Designing a nanobody against a helix-turn-helix regulator

How can a binder grip a surface where leucines and threonines lie among charged side chains and exposed backbone? It must cover the nonpolar parts without stranding polar groups away from water. That is the problem posed by a patch of helices and loops on a helix-turn-helix transcriptional regulator from Actinomycetes.

Target sequence, possibly a single domain: MDVRERRTPPPEFGPMLRAARERTGLGVRETARQAGLSAGYLTNLEHGSRSPSRSVAQSLADTLGMDEGERARVLAVAVSDAGRDHPLRQSFKPRRAGACRGS

Starting nanobody: QVQLVESGGGLVQAGGSLRLSCAASGSVSSIKIAGWYRQAPGKQREVVATSITERNLFYADSVKGRFTISRDNDKNTVDLQMNNLKPEDTADYYCRAYIRLLDGTENIYWGQGTQVTVSS

Predicted complex (target, then binder):
Amino acid sequence: MDVRERRTPPPEFGPMLRAARERTGLGVRETARQAGLSAGYLTNLEHGSRSPSRSVAQSLADTLGMDEGERARVLAVAVSDAGRDHPLRQSFKPRRAGACRGS
Amino acid sequence: QVQLVESGGGLVQAGGSLRLSCAASGSVSSIKIAGWYRQAPGKQREVVATSITERNLFYADSVKGRFTISRDNDKNTVDLQMNNLKPEDTADYYCRAYIRLLDGTENIYWGQGTQVTVSS
């Protein structure tokens, strides 16, 4: 697993994201603004050319009102990306070790 | 089989108020996401307000603070309270909803529209 953001997401991610946005009835511009993203970046995510960071995935799940199942699927794509931290300062340190399981 | 029926449109003077209502009838289990759109003559249809969840609401900048979307899940209705109306709010208003049917399938539906005219 590459911790960089260069990995392409699974082919179903972009279409799933677009379908979630289309269910809300919001356009790309409205959604991007609400999620704190550029419209171009959101277009790239929907086209499958880029994987989101974890923070972007959380913001999209919130903006689009995703339920727990949809949220889990979006976050799973992001977790394959770079671990848990925003890619501002720690683009190469995976954080898989020590993940807590509540049971 | 679902039908969305809008009501509450009409003619109102600038500064006035209207309340639009959209009722979903037919095989409705729940309304998942619902919103109001408008289209003025010669313009593209635009989103006015969307209830993405019961608490996660979106409003177009042009209507923030004047319009309020609300829904009643028991009646399967989605309402738009429009206050301090302006001539630029004149348009056909359309209800749109993403609805789970009784058989568990989910689809998007549009109403036929209701006209709002705001005179100056």
């Amino acid at each position: 697993m590459d911790v960089r953001e260069r990995r392409t997401p699974p082919p179903e991610f972009g279409p799933m994201l677009r379908a979630a946005r289309e269910r809300t009835g919001l356009g790309v511009r409205e959604t991007a603004r609400q999620a704190g993203l550029s419209a171009g970046y959101l277009t790239n995510l929907e086209h499958g050319s880029r994987s989101p960071s974890r923070s972007v995935a959380q913001s999209l799940a919130d903006t689009l009102g995703m339920d727990e199942g949809e949220r889990a699927r979006v976050l799973a794509v992001a977790v394959s990306d770079a671990g848990r931290d925003h890619p501002l300062r720690q683009s190469f340190k995976p954080r898989r070790a020590g993940a807590c399981r509540g049971s | 089989q679902v039908q969305l029926v809008e009501s509450g449109g009409g003619l109102v003077q600038a500064g006035g108020s209207l309340r639009l209502s959209c009722a979903a009838s037919g095989s409705v289990s729940s309304i998942k996401i619902a919103g109001w759109y408008r289209q003025a003559p010669g313009k593209q249809r635009e989103v006015v307000a969307t209830s993405i969840t019961e608490r996660n609401l979106f409003y177009a900048d042009s209507v923030k603070g004047r319009f309020t979307i609300s829904r009643d899940n028991d009646k399967n209705t989605v309402d738009l309270q429009m206050n301090n109306l302006k001539p630029e709010d004149t348009a056909d208003y359309y209800c749109r909803a993403y609805i789970r049917l009784l058989d568990g399938t989910e689809n998007i539906y549009w109403g036929q529209g209701t006209q709002v005219t705001v005179s100056s």

All structures and effects on binding here are computed, not measured. Numbering runs sequentially along each chain and follows no antibody scheme. Each candidate makes its edits on the best design so far, so every edited residue belongs to the binder.

Q: In CDR2, Ile52 packs against target Thr24 and Leu64, and Phe58 against target Leu26 and Glu30. Do Ile52→Thr and Phe58→Met together improve recognition of the target?

A: No, predicted recognition worsens greatly, and the binder cannot be placed reliably. A smaller, more polar residue and the loss of a ring may leave the target's leucines poorly covered, though neither edit is tested alone.

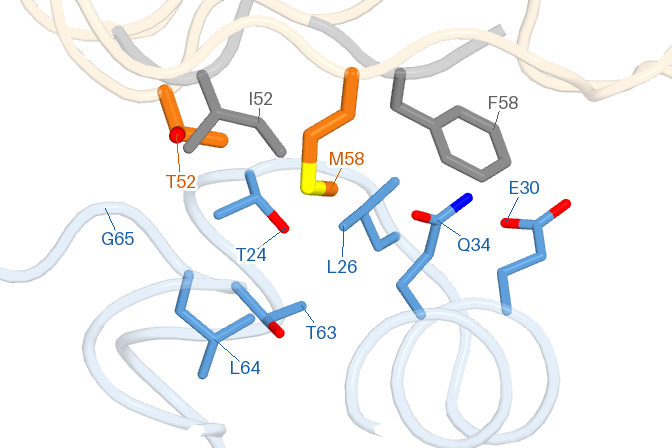
Ile52→Thr and Phe58→Met near target Thr24, Leu26, Glu30 and Leu64, with old side chains gray, new ones orange and target residues blue. The close-ups each come from a single predicted structure, whose polar contacts are dashed; the text counts only contacts that most of the models share.

Q: In CDR3, Arg96 hydrogen-bonds to the backbone of target Glu22 and Arg23, while Tyr98 rests on that same Arg23. Suppose Arg96→Phe and Tyr98→Arg were introduced. What would happen to binding?

A: It is predicted to weaken sharply, with no dependable bound structure. Phenylalanine's side chain cannot donate hydrogen bonds, and the new arginine may repel the target's, but the two effects cannot be separated here.

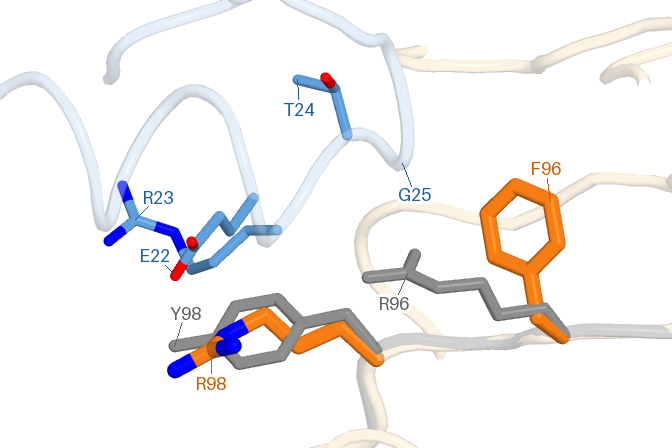
Arg96→Phe and Tyr98→Arg, overlaid on the earlier pose beside target Glu22 and Arg23.

Q: Asn56 in CDR2 hydrogen-bonds to the backbone of target Asp62. Good or bad for binding: Asn56→Tyr?

A: Bad, according to the prediction. The tyrosine packs against target Gln34, Asp62 and Thr63 and hydrogen-bonds to Thr63, but the bond to Asp62 is gone, and binder Tyr37 stops packing on target Gly25. Accommodating the ring may shift the binder, so new contacts need not mean a net gain.

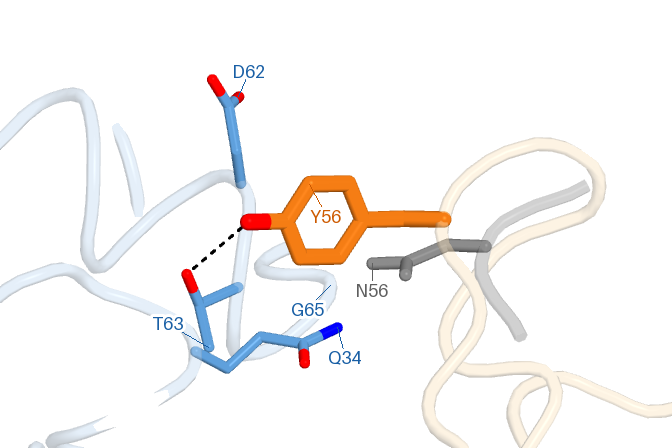
Asn56→Tyr with target Gln34, Asp62 and Thr63.

Q: Thr50 in CDR2 only grazes target Thr24 and Leu26. True or false: Thr50→Lys would boost affinity for the target.

A: False; predicted affinity falls steeply, and no trustworthy pose emerges. Light contact does not imply spare room, and a long, charged side chain probably cannot fit here while staying solvated.

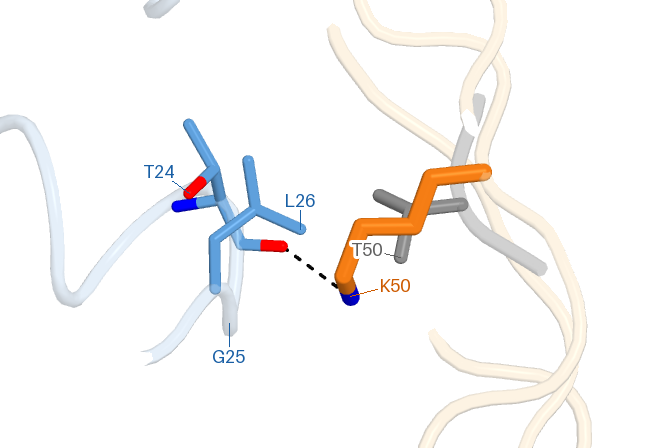
Thr50→Lys with target Thr24, Gly25 and Leu26.

Q: Ile33 in CDR1 lies against target Arg23 and Thr24. Does Ile33→Phe confer better recognition?

A: No, modelled recognition is far worse, and the binder's placement becomes uncertain. Both residues are hydrophobic, which suggests that the trouble is the ring's size or shape.

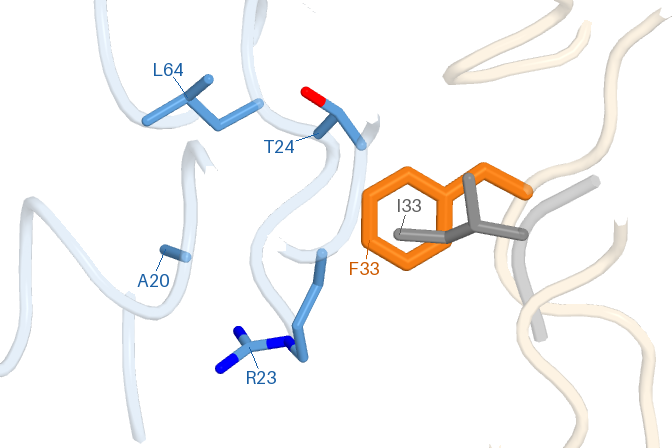
Ile33→Phe with target Ala20, Arg23, Thr24 and Leu64.

Q: Ile108 in CDR3 just brushes target Glu22 and Arg23. What would happen to binding with Ile108→Leu?

A: It is predicted to improve, and this candidate becomes the best design so far. Leu108 has no steady contact with the target. Elsewhere, binder Lys32 gains a salt bridge to target Asp67, and binder Thr50 packs on target Thr24 and hydrogen-bonds to its backbone, while binder Tyr37 loses its hold on target Gly25. Moving the side chain's branch point may let the binder settle differently.

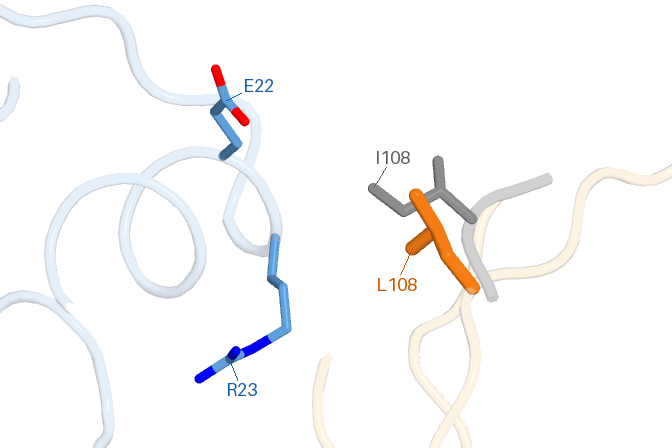
Ile108→Leu with target Glu22 and Arg23.

Q: Ile52 now sits against target Thr24, Leu26 and Leu64, while its CDR2 neighbor Thr53 scarcely reaches target Gly65. Good or bad for binding: Ile52→Ser with Thr53→Arg?

A: Very bad in the model, which finds no convincing complex. Serine probably gives up nonpolar packing, although the bulky arginine may also contribute.

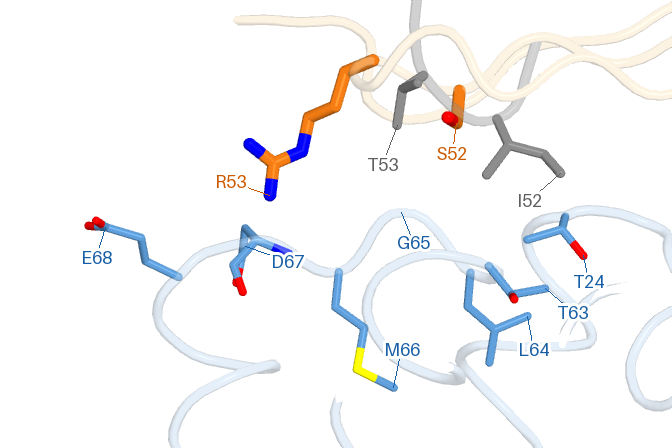
Ile52→Ser and Thr53→Arg, overlaid on the earlier pose near target Thr24, Leu64, Gly65 and Asp67.

Q: Arg96 still bonds to the backbone of target Glu22 and Arg23, and Tyr98 still covers the latter. True or false: Arg96→Met with Tyr98→Arg would raise affinity.

A: False; computed affinity drops a long way, leaving no reliable pose. Both candidates containing Arg98 fare alike, which fits repulsion from target Arg23, but both also alter position 96.

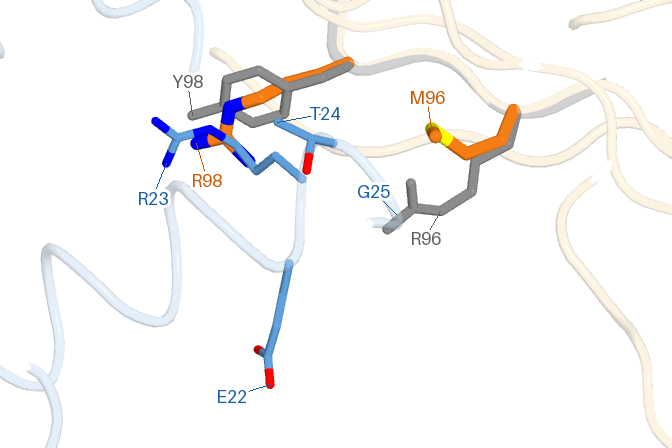
Arg96→Met and Tyr98→Arg, overlaid on the earlier pose beside target Glu22 and Arg23.

Q: Tyr98 packs against target Arg23. Does Tyr98→Asn alone improve recognition?

A: No, predicted recognition is much poorer, and the bound arrangement is unresolved. This single edit shows that the tyrosine matters in its own right. Its broad ring likely gives the target's arginine a surface that a small amide cannot supply.

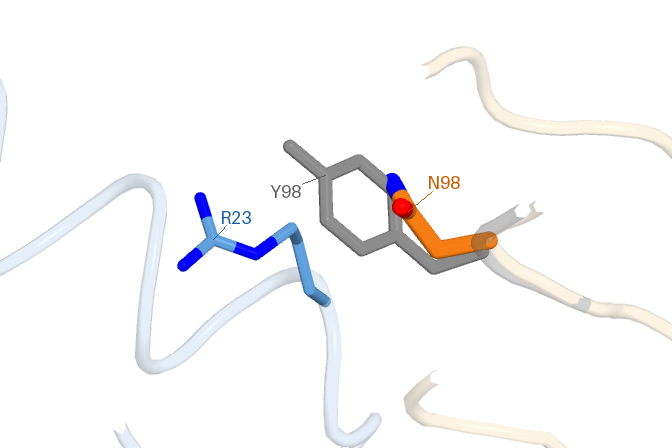
Tyr98→Asn, overlaid on the earlier pose beside target Arg23.

Q: Asn56 hydrogen-bonds to the target backbone at Asp62 and Thr63, and Arg96 does so at Glu22 and Arg23. Suppose Asn56→His and Arg96→Tyr were introduced. How would binding respond?

A: It is expected to weaken. His56 keeps the backbone bond to target Asp62, bonds to Gln34 and packs on Thr63. Tyr96 bonds to the backbone of target Thr24, and binder Val47 gains contact with target Gly25. A ring may again suit position 56 poorly, but either edit could be responsible.

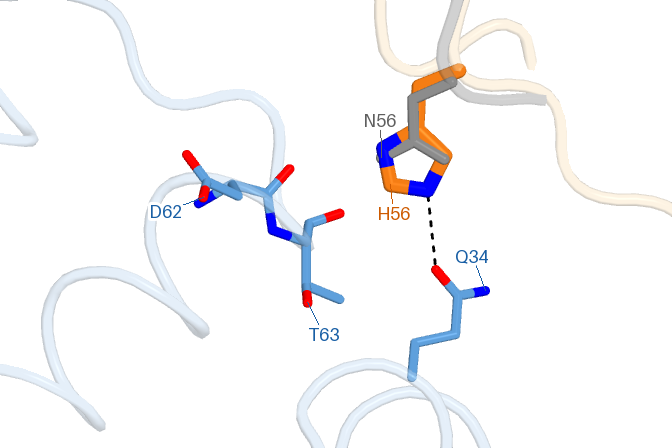
Asn56→His with target Gln34, Asp62 and Thr63.

Q: Asn56 holds the backbone of target Asp62 and Thr63, while Phe58 lies on target Leu26 and Glu30. Good or bad for binding: Asn56→Gln with Phe58→Tyr?

A: Good, by prediction, and both edits are carried forward. Gln56 and Tyr58 keep the same partners, so the contacts do not explain the gain. The pair preserves an amide and an aromatic ring, perhaps with a better fit.

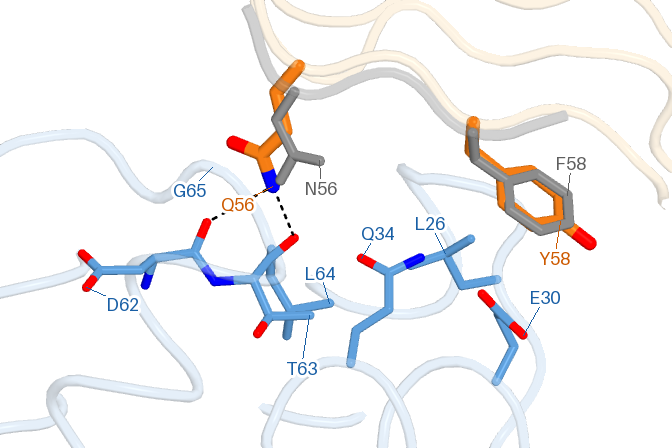
Asn56→Gln and Phe58→Tyr with target Leu26, Glu30, Asp62 and Thr63.

Q: Neither Asn107 nor Leu108 in CDR3 touches the target consistently. True or false: Asn107→Thr with Leu108→Ile would boost affinity.

A: False; predicted affinity declines sharply. Thr107 makes no steady contact, and Ile108 grazes target Glu22 and Arg23. Binder Tyr37 regains its bond to target Gly25, and binder Glu106 is no longer close to target Asp67. However, binder Lys32 loses its salt bridge and binder Thr50 its packing, which may outweigh those changes.

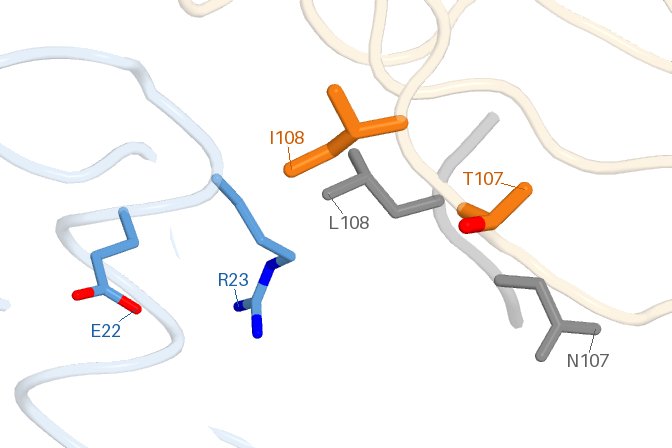
Asn107→Thr and Leu108→Ile with target Glu22 and Arg23.

Q: Glu106 in CDR3 sits near the like-charged target Asp67, while Leu108 has no lasting target contact. Do Glu106→Asp and Leu108→Ile improve recognition?

A: No, computed recognition is far worse. Neither new residue contacts the target steadily. The like charges separate and binder Asp61 gains a salt bridge to target Arg33, but binder Lys32 again loses target Asp67. Suspicion falls on Ile108, which the previous candidate shares.

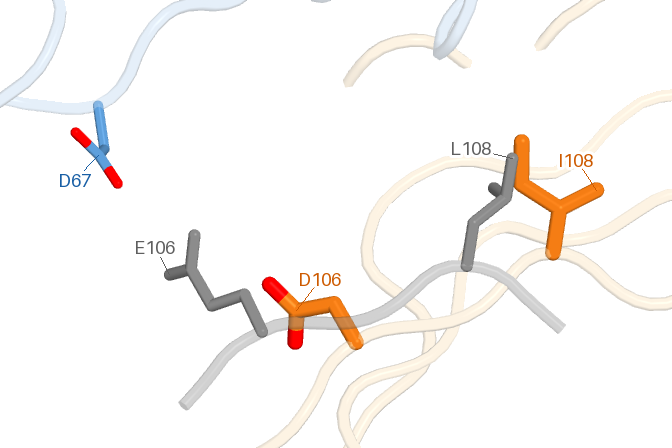
Glu106→Asp and Leu108→Ile with target Asp67.

Q: Suppose Leu108, with no regular partner on the target, were changed alone. What would Leu108→Ile do to binding?

A: Modelled binding weakens greatly. Ile108 only brushes target Glu22, while binder Tyr37 and Val47 regain target Gly25 and Leu26, respectively. Binder Lys32 loses its salt bridge, and binder Thr50 loses both its bond and its packing with target Thr24. This edit alone could therefore account for the previous two results, probably by changing how the binder sits.

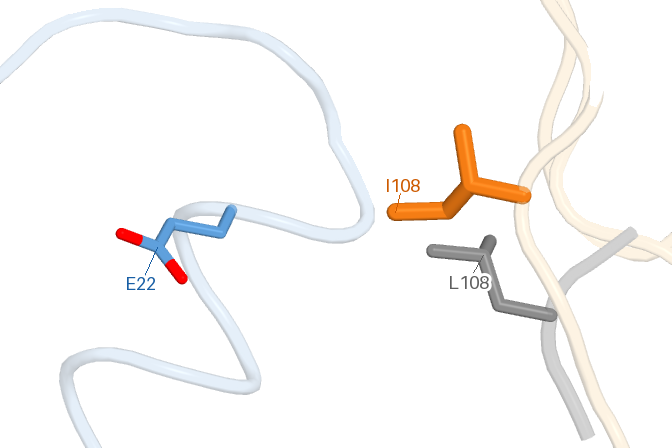
Leu108→Ile with target Glu22.

Q: Arg96 bonds to the backbone of target Glu22 and packs on target Arg23, while Glu106 remains near target Asp67. Good or bad for binding: Arg96→Asn with Glu106→Asp?

A: Good in the prediction, and both edits join the best design so far. Asn96 has no steady target contact, and Asp106 stays near target Asp67. In the binder's framework, Tyr37 and Val47 now pack on target Gly25, with Tyr37 also bonding to its backbone. A shorter residue at 96 may let this target loop approach, although neither edit can be credited alone.

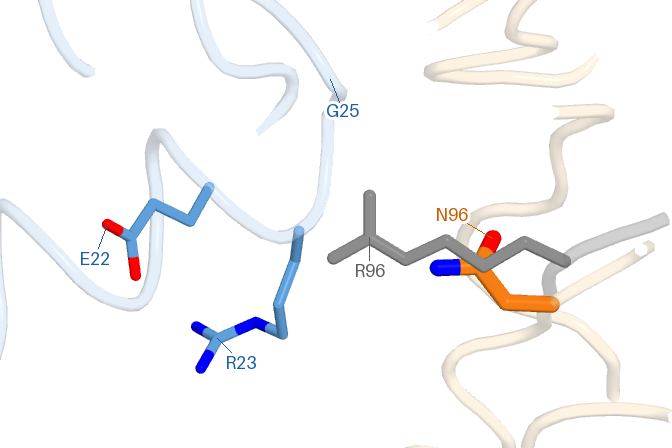
Arg96→Asn with target Glu22, Arg23 and Gly25.

Q: Lys32 in CDR1 forms a salt bridge with target Asp67, and Tyr58 rests on target Leu26 and Glu30. True or false: Lys32→His with Tyr58→Arg would increase affinity.

A: False; expected affinity is far lower, with no credible pose to inspect. Histidine is shorter than lysine and mostly neutral, while arginine is probably a poor cover for leucine despite the nearby glutamate. Either change could explain the loss.

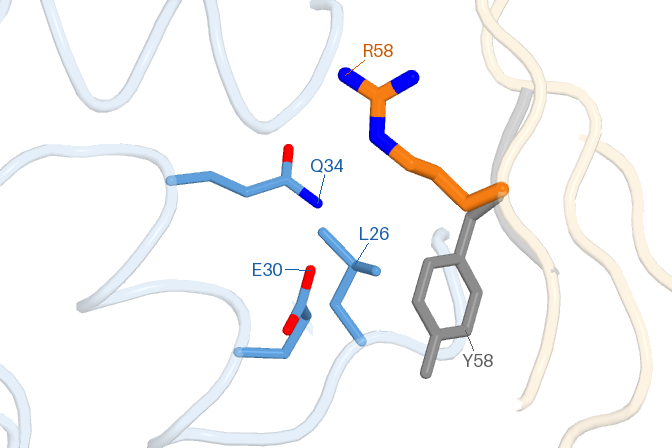
Tyr58→Arg, overlaid on the earlier pose near target Leu26, Glu30 and Gln34.

Q: Ile52 contacts target Thr24, Leu26 and Leu64, and Tyr98 contacts target Arg23. Do Ile52→Val and Tyr98→Leu confer improved recognition?

A: No, predicted recognition deteriorates badly, and the model cannot settle on a pose. Both replacements are nonpolar but smaller, suggesting that hydrophobicity alone is insufficient at one or both positions.

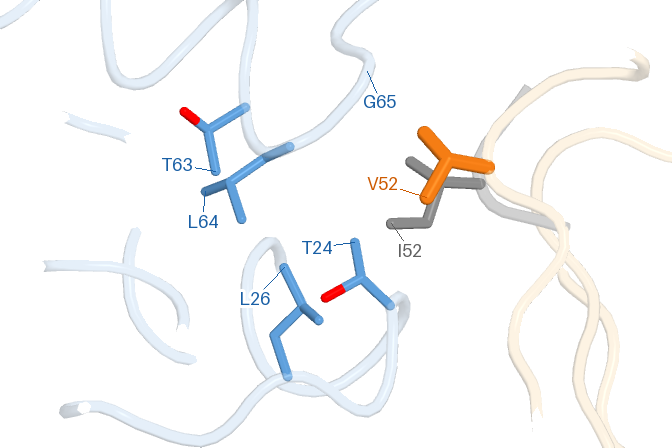
Ile52→Val, overlaid on the earlier pose near target Thr24, Leu26 and Leu64.

The best design overall carries Asn56→Gln, Phe58→Tyr, Arg96→Asn, Glu106→Asp and Ile108→Leu. It is predicted to bind far better than the starting nanobody, and its interface is modelled with confidence.

Final sequence: QVQLVESGGGLVQAGGSLRLSCAASGSVSSIKIAGWYRQAPGKQREVVATSITERQLYYADSVKGRFTISRDNDKNTVDLQMNNLKPEDTADYYCNAYIRLLDGTDNLYWGQGTQVTVSS

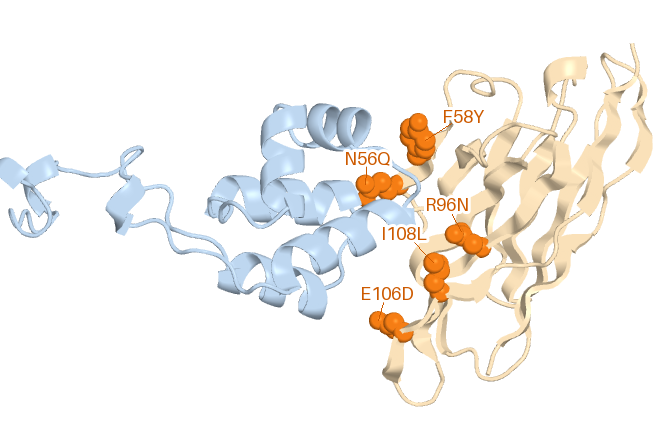
The whole final complex, with the target pale blue, the binder pale orange and side chains that differ from the start as orange spheres.

For packing, the predictions favor isoleucine at binder positions 33 and 52, which together cover target Arg23, Thr24, Leu26 and Leu64. They also favor aromatic rings at binder position 98, against target Arg23, and at 58, against target Leu26 and Glu30. Single edits support the choices at 33 and 98, whereas the evidence at 52 and 58 comes from pairs.

The favored hydrogen bonds go to the target's backbone: binder Tyr37 to Gly25, a small threonine at binder position 50 to Thr24, and an amide at binder position 56 to Asp62 and Thr63. Binder Val47 adds packing on target Gly25, and binder Lys32 and Arg100 supply positive charge for target Asp67. In CDR3, leucine is preferred at 108 despite having no steady contact, and Asn96 and Asp106 are favored as a pair.

The predictions argue against a bulky ring at binder position 33 or 56, lysine at 50, a small amide at 98 and isoleucine at 108. With less certainty, they also disfavor shrinking residue 52 or placing arginine at 58 or 98. This target appears to want closely fitted nonpolar side chains, flanked by groups that can bond to its backbone and pair with its Asp67.